Scientist: The target is a DUF433 domain-containing protein from Planctomycetia, and the binder is a 63-residue minibinder.

Target sequence: MTEATPEYVTQTSEGACRIAGTRVSLDSIVHAYWDGRMPEAIAADFPTLSVEQVHGAIAFYLRNKAQIDRHIREQKTRWQSLQRESTDKHGALLKRLRESSRQPTQE

Starting binder: SGERLVNLFLAIQGFLEMKGLDEEFEKYVEENADTVTEESLEEEFKKIVSDDEYIEFKYYFSN

This is the structural model for those sequences.
């Protein structure tokens, strides 16, 4: 039986978790938490959040830690893969970017 | 250096591809390749993403 969504975190139809009533992603709070930031400092980074909402998000994370840890790790791996693909795909553009910064085109 | 500019482009483009928000940024860079700077890439990126996505990128993906 799926437990009712806590008032602090909601899930979009695509499965992304957000702080209820805001556009702040749970992933952003988790990253800050992993970095060792105190809840008050986290709330300062996100002006739309109260300290209570930050604590609620952290509690939700800890309740679902295995799933959320896996999700975030998979996103990092995917980002690295996309960077490699982009390097291959945009070769001509990358060459232009390198040349532009070395040889100003303004005459 | 031009490698710093390239590395910033690749980092942002990959992040945006993950979010499904990459088409506008790619077009901007292609159309402005001769004039973009690290600063202009950052400014365009900030127009596309939410504040929380920008913070996520700065803390987790850009370092």
């Amino acid at each position: 039986m799926t437990e009712a969504t806590p008032e602090y975190v909601t899930q979009t139809s695509e499965g992304a978790c957000r702080i209820a009533g805001t556009r702040v992603s749970l992933d952003s709070i988790v990253h800050a938490y992993w970095d060792g930031r105190m809840p008050e400092a986290i709330a300062a980074d996100f002006p739309t959040l109260s300290v209570e909402q930050v604590h609620g998000a952290i509690a939700f994370y800890l309740r679902n830690k295995a799933q959320i840890d896996r999700h975030i790790r998979e996103q990092k791996t995917r980002w690295q893969s996309l960077q490699r693909e982009s390097t291959d795909k945009h070769g001509a553009l990358l060459k232009r970017l390198r040349e532009s910064s070395r040889q100003p085109t303004q005459e | 250096s031009g490698e710093r500019l390239v590395n910033l482009f690749l980092a942002i483009q990959g992040f945006l591809e993950m979010k499904g928000l990459d088409e506008e940024f790619e077009k901007y860079v292609e159309e402005n390749a001769d004039t973009v700077t690290e600063e202009s890439l950052e400014e365009e990126f900030k127009k596309i993403v939410s504040d929380d996505e920008y913070i996520e990128f700065k803390y987790y993906f850009s370092n």

Where do they meet?

Colleague: Binder helices 1 and 2 lie along a helical stretch of the target that presents Trp79, Leu82, Leu93, Leu94 and Leu97. Binder helix 4 reaches a second patch around target Val24, His31 and Phe46. All structures and binding changes here are computed predictions, not observations.

Scientist: Call the best design so far the incumbent. What do L10R and A14's introduction by G14A do to the starting binder?

Colleague: They are predicted to stabilize the complex, so this mutant becomes the incumbent. In helix 1, Arg10 keeps leucine's contacts with target Ser86 and Leu94 and adds a hydrogen bond to Thr87. Binder Ala14 rests against target Leu82 and Gln83, where glycine made little contact. Alanine also favors helices, so either mutation could help.

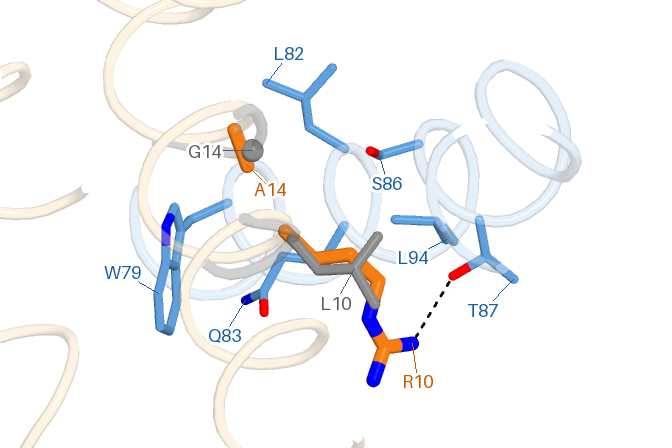
L10R and G14A near target Leu82, Gln83, Thr87 and Leu94, with old side chains gray, new ones orange and target residues blue. Throughout, dashed lines are the polar contacts of just the one model drawn; some don't hold up in repeat predictions, and the text doesn't count them.

Scientist: What about M18V with E56Q?

Colleague: The mutant is predicted to bind more weakly. Binder Val18 trades methionine's contact with target Leu82 for Arg78, and binder Phe61 leaves target Trp79. In helix 4, Gln56 removes a negative charge near target Asp27, which ought to help, so the cause is unclear.

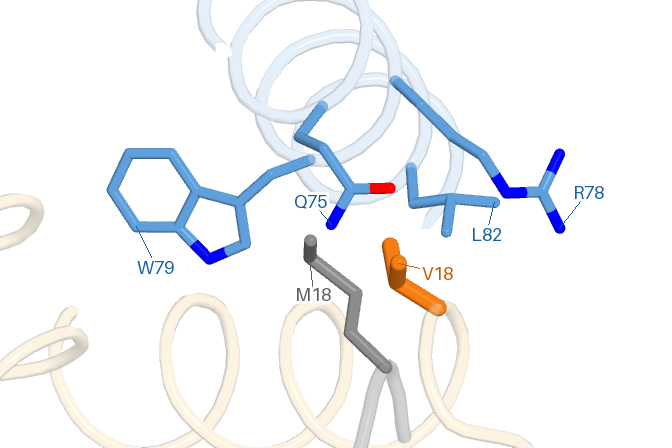
M18V beside target Gln75, Arg78, Trp79 and Leu82.

Scientist: And A11F with D52S?

Colleague: They are predicted to be deleterious. Binder Phe11 keeps alanine's hold on target Trp79 and adds Gln83, while Ser52 in helix 4 stays against target Val24 and Phe46. However, binder Arg10 loses its bond to target Thr87, and binder Phe61 loses Trp79, which may outweigh the gains.

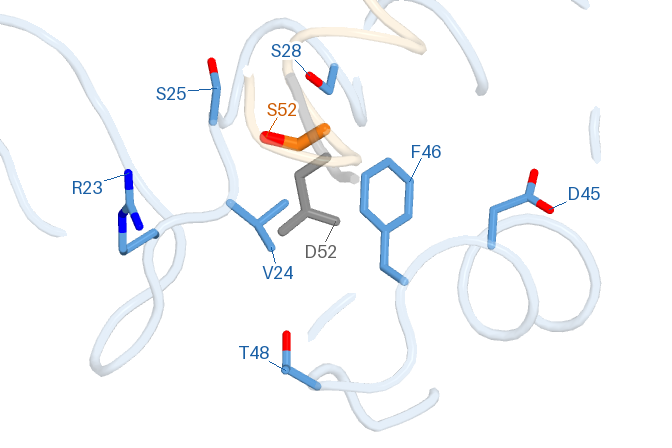
D52S near target Val24, Ser25, Ser28 and Phe46.

Scientist: How do A11S, Q13F and A33I fare?

Colleague: Together they are predicted to diminish binding. Binder Ser11 adds a hydrogen bond to target Gln83, binder Phe13 meets target His90 as glutamine did, and Ile33, in a binder loop, adds target Leu97. These contacts don't explain the decline.

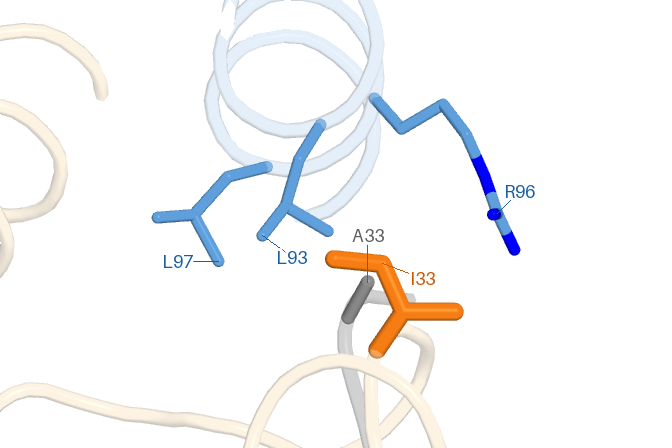
A33I beside target Leu93, Arg96 and Leu97.

Scientist: What happens with F57N and F61N in helix 4?

Colleague: They are predicted to destabilize the complex. Binder Phe61 lies against target Trp79 and Phe57 grazes it, whereas neither asparagine keeps a lasting contact. Binder Ile55 and Tyr59 also lose target Phe46 and His31, respectively, suggesting that the rings help seat this helix.

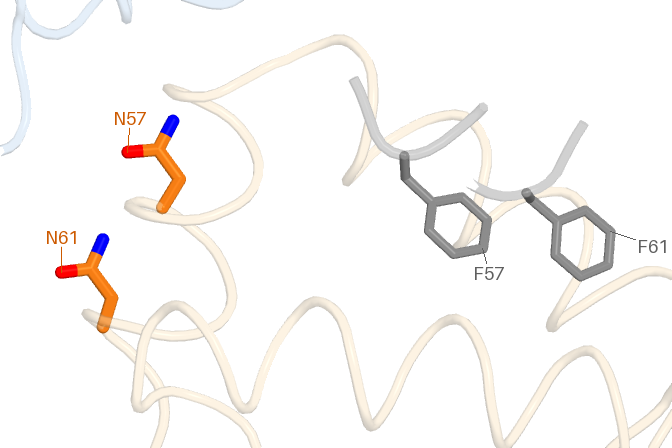
F57N and F61N, with the old binder laid onto the new pose.

Scientist: What about F9E and Y59L?

Colleague: The mutant is predicted to bind far more weakly, and it has no reliable placement. In the incumbent, Phe9 nestles among target His90, Leu93, Leu94 and Leu97, while binder Tyr59 covers target His31, Ala32 and Asp35. A charge among those leucines is probably costly, though losing the tyrosine may matter too.

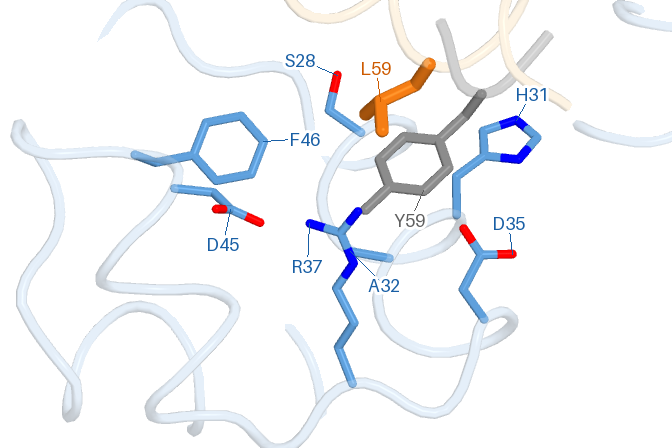
Y59L near target His31, Ala32 and Asp35.

Scientist: And Q13M, A14V and D52L?

Colleague: They are predicted to be strongly deleterious, leaving the binding arrangement uncertain. The original residues touch target His90, Leu82 and Gln83 from helix 1, and Val24 and Phe46 from helix 4. Valine suits helices less well than alanine, and leucine discards aspartate's charge, but no single mutation can be blamed.

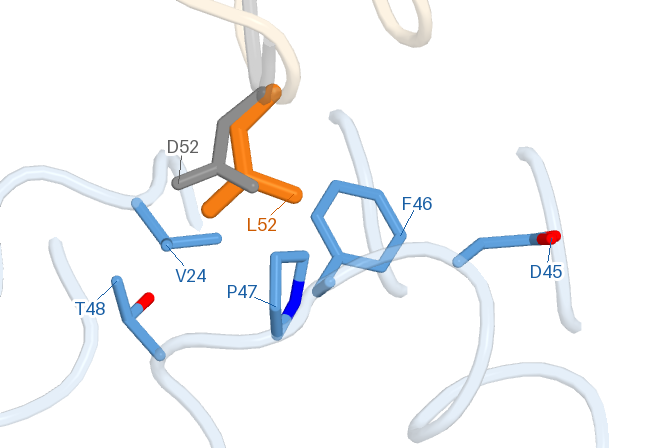
D52L near target Val24, Asp45 and Phe46, with the mutant laid onto the earlier design's pose.

Scientist: What do L5Y and A11L do?

Colleague: They are predicted to diminish binding sharply, and the new contacts can't be trusted. In helix 1 of the incumbent, Leu5 meets target Leu97 and Ala11 sits against target Trp79. Both replacements are larger, so crowding is plausible.

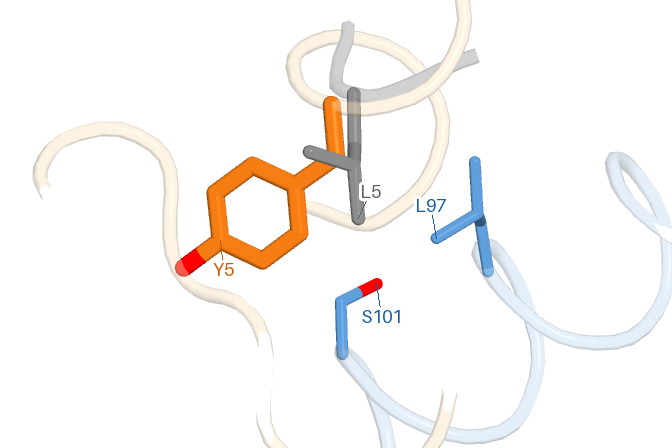
L5Y beside target Leu97 and Ser101.

Scientist: How about F9W with A14F?

Colleague: This pair is predicted to destabilize the complex greatly. Binder Trp9 keeps phenylalanine's partners, while binder Phe14 reaches target Arg78 and Trp79 and gives up Gln83. Between them, binder Arg10 loses target Leu94, Ala11 its backbone bond to target Trp79, and Gln13 its contact with target His90. The extra bulk may displace helix 1.

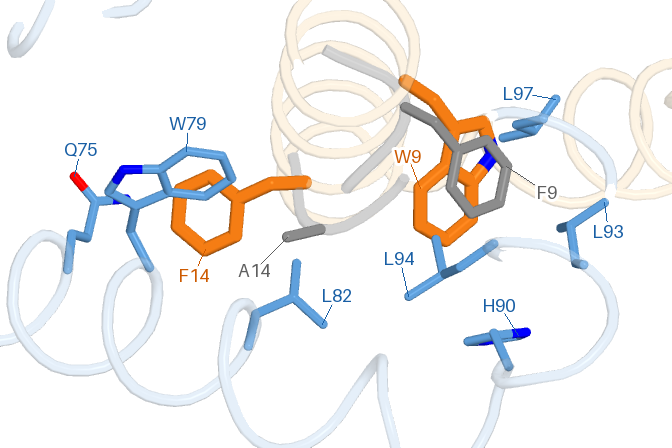
F9W and A14F along target Trp79, Leu82, His90, Leu94 and Leu97.

Scientist: And G2L with I55E?

Colleague: The mutant is predicted to bind more weakly. Binder Leu2 touches target Arg98 and Arg102 but lacks glycine's backbone bond to Ser101, and nearby helix 1 contacts with target Leu94 and Leu97 lapse. Binder Glu55 still meets target Phe46 but brings a like charge close to Asp45. Either change could hurt.

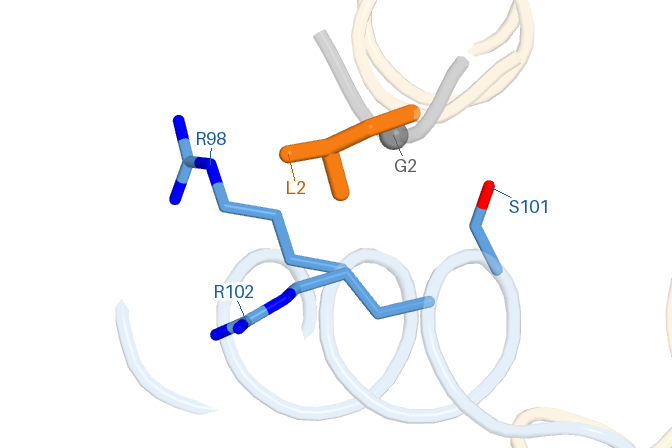
G2L beside target Arg98, Ser101 and Arg102.

Scientist: What about A14R and I55R?

Colleague: They are predicted to be severely deleterious, with no dependable structure for the complex. Long, charged side chains replace the alanine against target Leu82 and Gln83 and the isoleucine against target Phe46. Binder position 14 may lack room, though this pair cannot establish that.

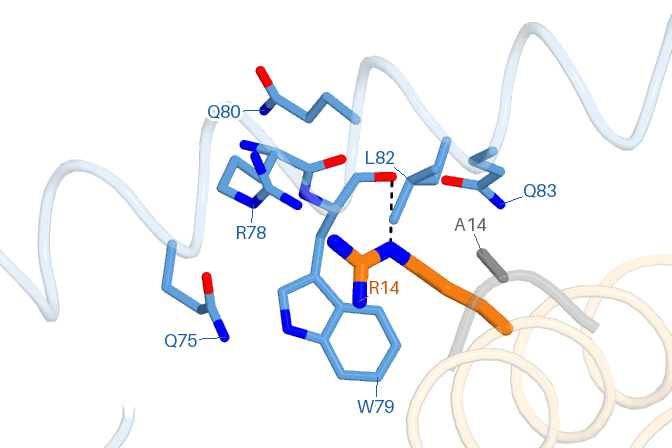
A14R among target Arg78, Trp79, Leu82 and Gln83.

Scientist: How do A33V, S50D and Y59W fare?

Colleague: They are predicted to boost binding, and all join the incumbent. Binder Val33 extends alanine's contact with target Arg96 to Leu93 and Leu97. Binder Asp50 forms a salt bridge to target Arg23 from a loop position that had no steady partner. Binder Trp59 keeps target His31, gains Trp34 and hydrogen bonds to Asp35. Each is a plausible contributor.

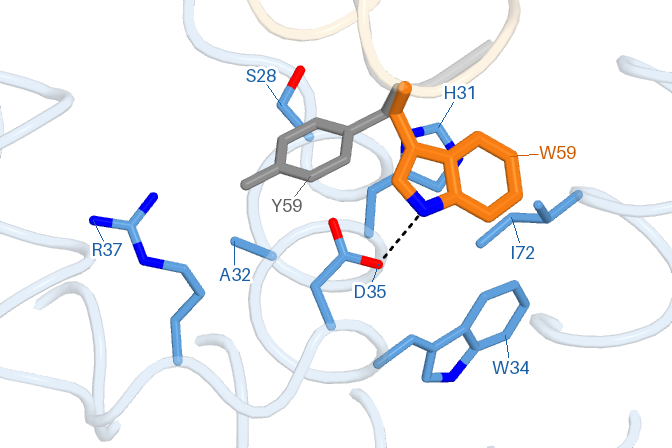
Y59W near target His31, Trp34 and Asp35.

Scientist: What happens with R10Y, M18L and W59Y?

Colleague: The mutant is predicted to bind much more weakly. Binder Tyr10 retains target Thr87 and Leu94 but drops Gln83 and Ser86, and binder Leu18 only skims the surface methionine covered. Binder Tyr59 shifts from target His31 and Trp34 toward Asp45 and Phe46. Disturbing both patches at once may explain the large loss.

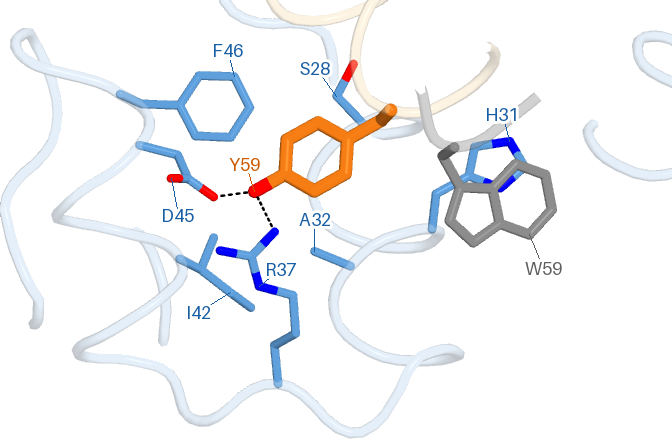
W59Y near target His31, Ala32, Asp45 and Phe46.

Scientist: And M18S with E56Q?

Colleague: They are predicted to be neutral, so the incumbent stays. Binder Ser18 gives up most of methionine's contact with target Gln75, Trp79 and Leu82, while binder Gln56 removes the like charge near target Asp27. The effects may cancel, or both may be small.

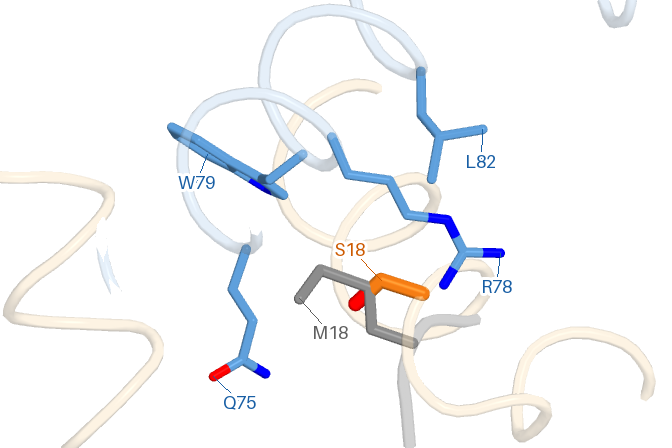
M18S beside target Gln75, Trp79 and Leu82.

Scientist: What about A11S and V33I?

Colleague: They are predicted to destabilize the complex. Binder Ser11 bonds to target Gln83 but loses alanine's packing and backbone bond with Trp79. Binder Ile33 lacks valine's contact with target Leu93, and neighboring Asp34 loses its salt bridge to target Arg96. Both replacements also occur in an earlier unfavorable mutant, so their effects remain entangled.

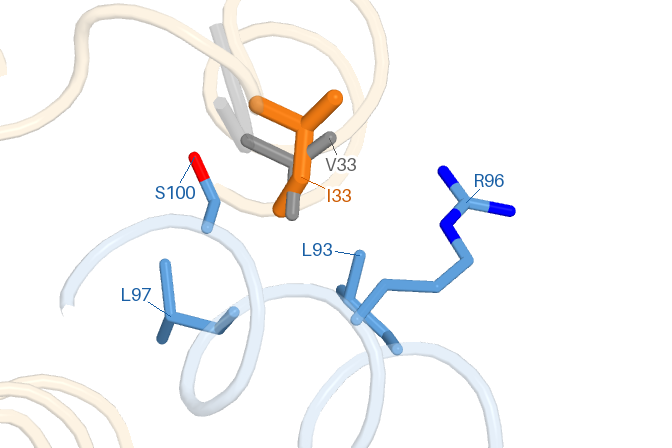
V33I beside target Leu93, Arg96, Leu97 and Ser100.

Scientist: What do D34S and D52K do?

Colleague: They are predicted to diminish binding. Binder Ser34 exchanges the salt bridge with target Arg96 for a backbone bond to Ser100, and binder Lys52 touches target Phe46 instead of Val24. Salt bridges from binder Glu3 and Asp50 also disappear. A more positive binder may suit these arginine-bearing surfaces less well.

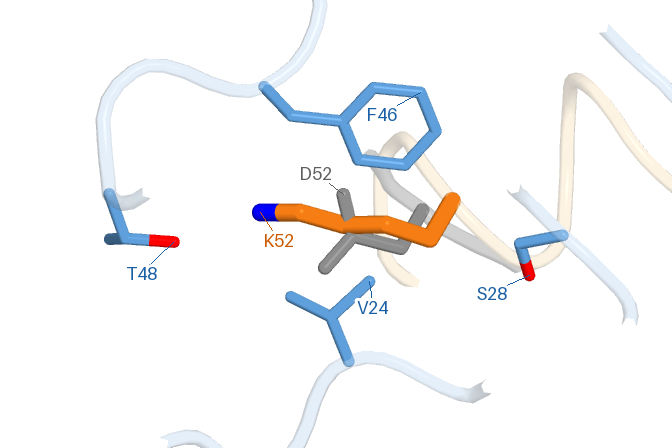
D52K near target Val24, Ser28 and Phe46.

Scientist: How about D34E, E56Q and Y60F?

Colleague: This mutant is predicted to bind more tightly and becomes the incumbent. Binder Gln56 replaces a likely repulsion from target Asp27 with a hydrogen bond to Ser25. Binder Phe60, lacking tyrosine's hydroxyl, keeps target His31 and Trp79 and adds Gln75 and Lys76. Binder Glu34 loses the bridge to target Arg96, so helix 4 seems the likelier source of the gain.

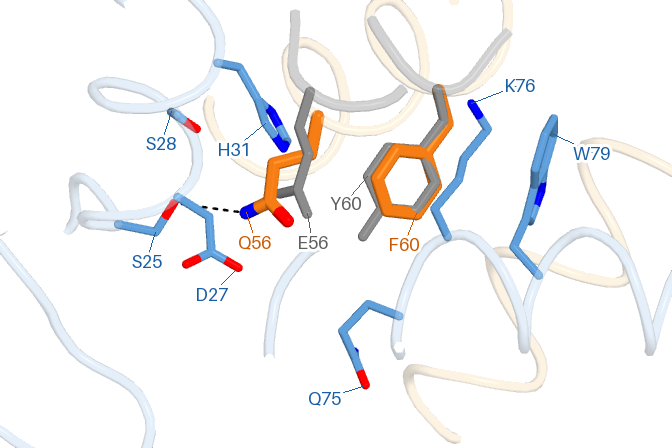
Y60F and E56Q near target Ser25, Asp27, His31, Lys76 and Trp79.

Scientist: And R10E, V33I and W59Y?

Colleague: They are predicted to be deleterious. Binder Glu10 keeps target Thr87 and Leu94 but loses Ser86, while binder Ile33 has the same partners as valine. Binder Tyr59 lacks tryptophan's contact with target Trp34 and its hydrogen bond to Asp35, which may account for part of the decline.

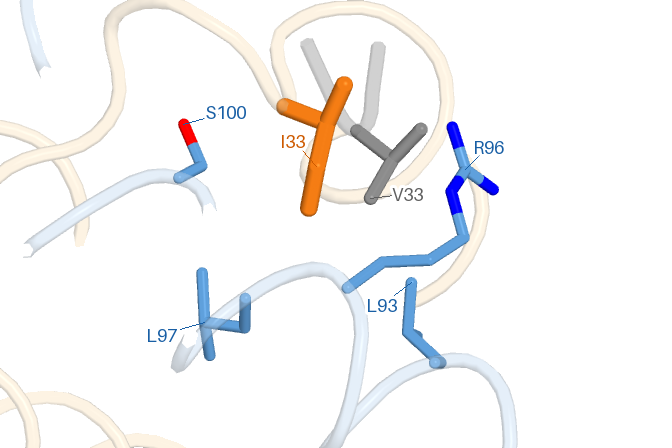
V33I near target Leu93, Arg96, Leu97 and Ser100.

Scientist: What about I55R with F61Y?

Colleague: They are predicted to be beneficial, and both are kept. Binder Arg55 preserves isoleucine's contact with target Phe46 and adds a hydrogen bond to the backbone of Asp45, as suits a long side chain with a polar tip. Binder Tyr61 stays against target Trp79. Since arginine is accommodated here, A14R becomes the likelier culprit in the earlier pairing, although the background differs.

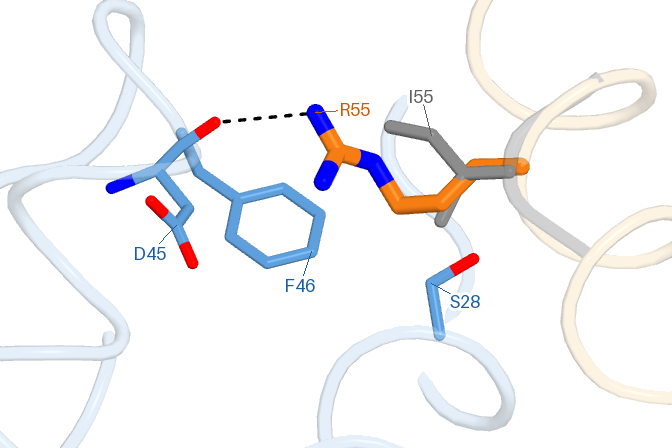
I55R beside target Ser28, Asp45 and Phe46.

Scientist: Which design is best overall?

Colleague: That mutant, which is predicted to bind far more tightly than the starting binder, with a confidently modelled interface. It carries L10R, G14A, A33V, D34E, S50D, I55R, E56Q, Y59W, Y60F and F61Y.

Final binder: SGERLVNLFRAIQAFLEMKGLDEEFEKYVEENVETVTEESLEEEFKKIVDDDEYRQFKWFYSN

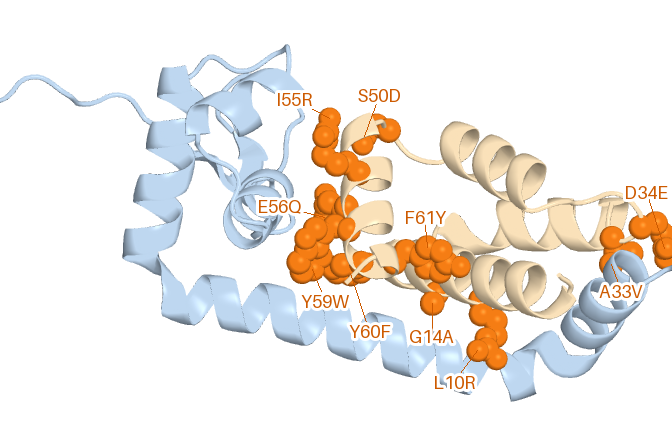
The whole final complex, with the target pale blue, the binder pale orange and side chains that differ from the start as orange spheres.

Scientist: What does this target want from a binder?

Colleague: The mutations come in groups, so preferences at single positions are inferences. Along the target's helical stretch, the predictions favor hydrophobic binder residues, Val6, Phe9, Val29 and Val33, against the leucines. They favor small alanines at binder positions 11 and 14, and an arginine at 10 that both packs and hydrogen bonds.

In helix 4, they favor aromatic rings at binder positions 59 to 61, covering target His31, Trp34 and Trp79. Polar partners complete that region: binder Asp50 for target Arg23, binder Asp52 and Gln56 for target Ser25, and binder Arg55 for the backbone of target Asp45.

The predictions argue against enlarging binder positions 11 and 14, placing a charge at 9, replacing the aspartate at 52, putting an acid at 55, or stripping the rings from 57 and 61.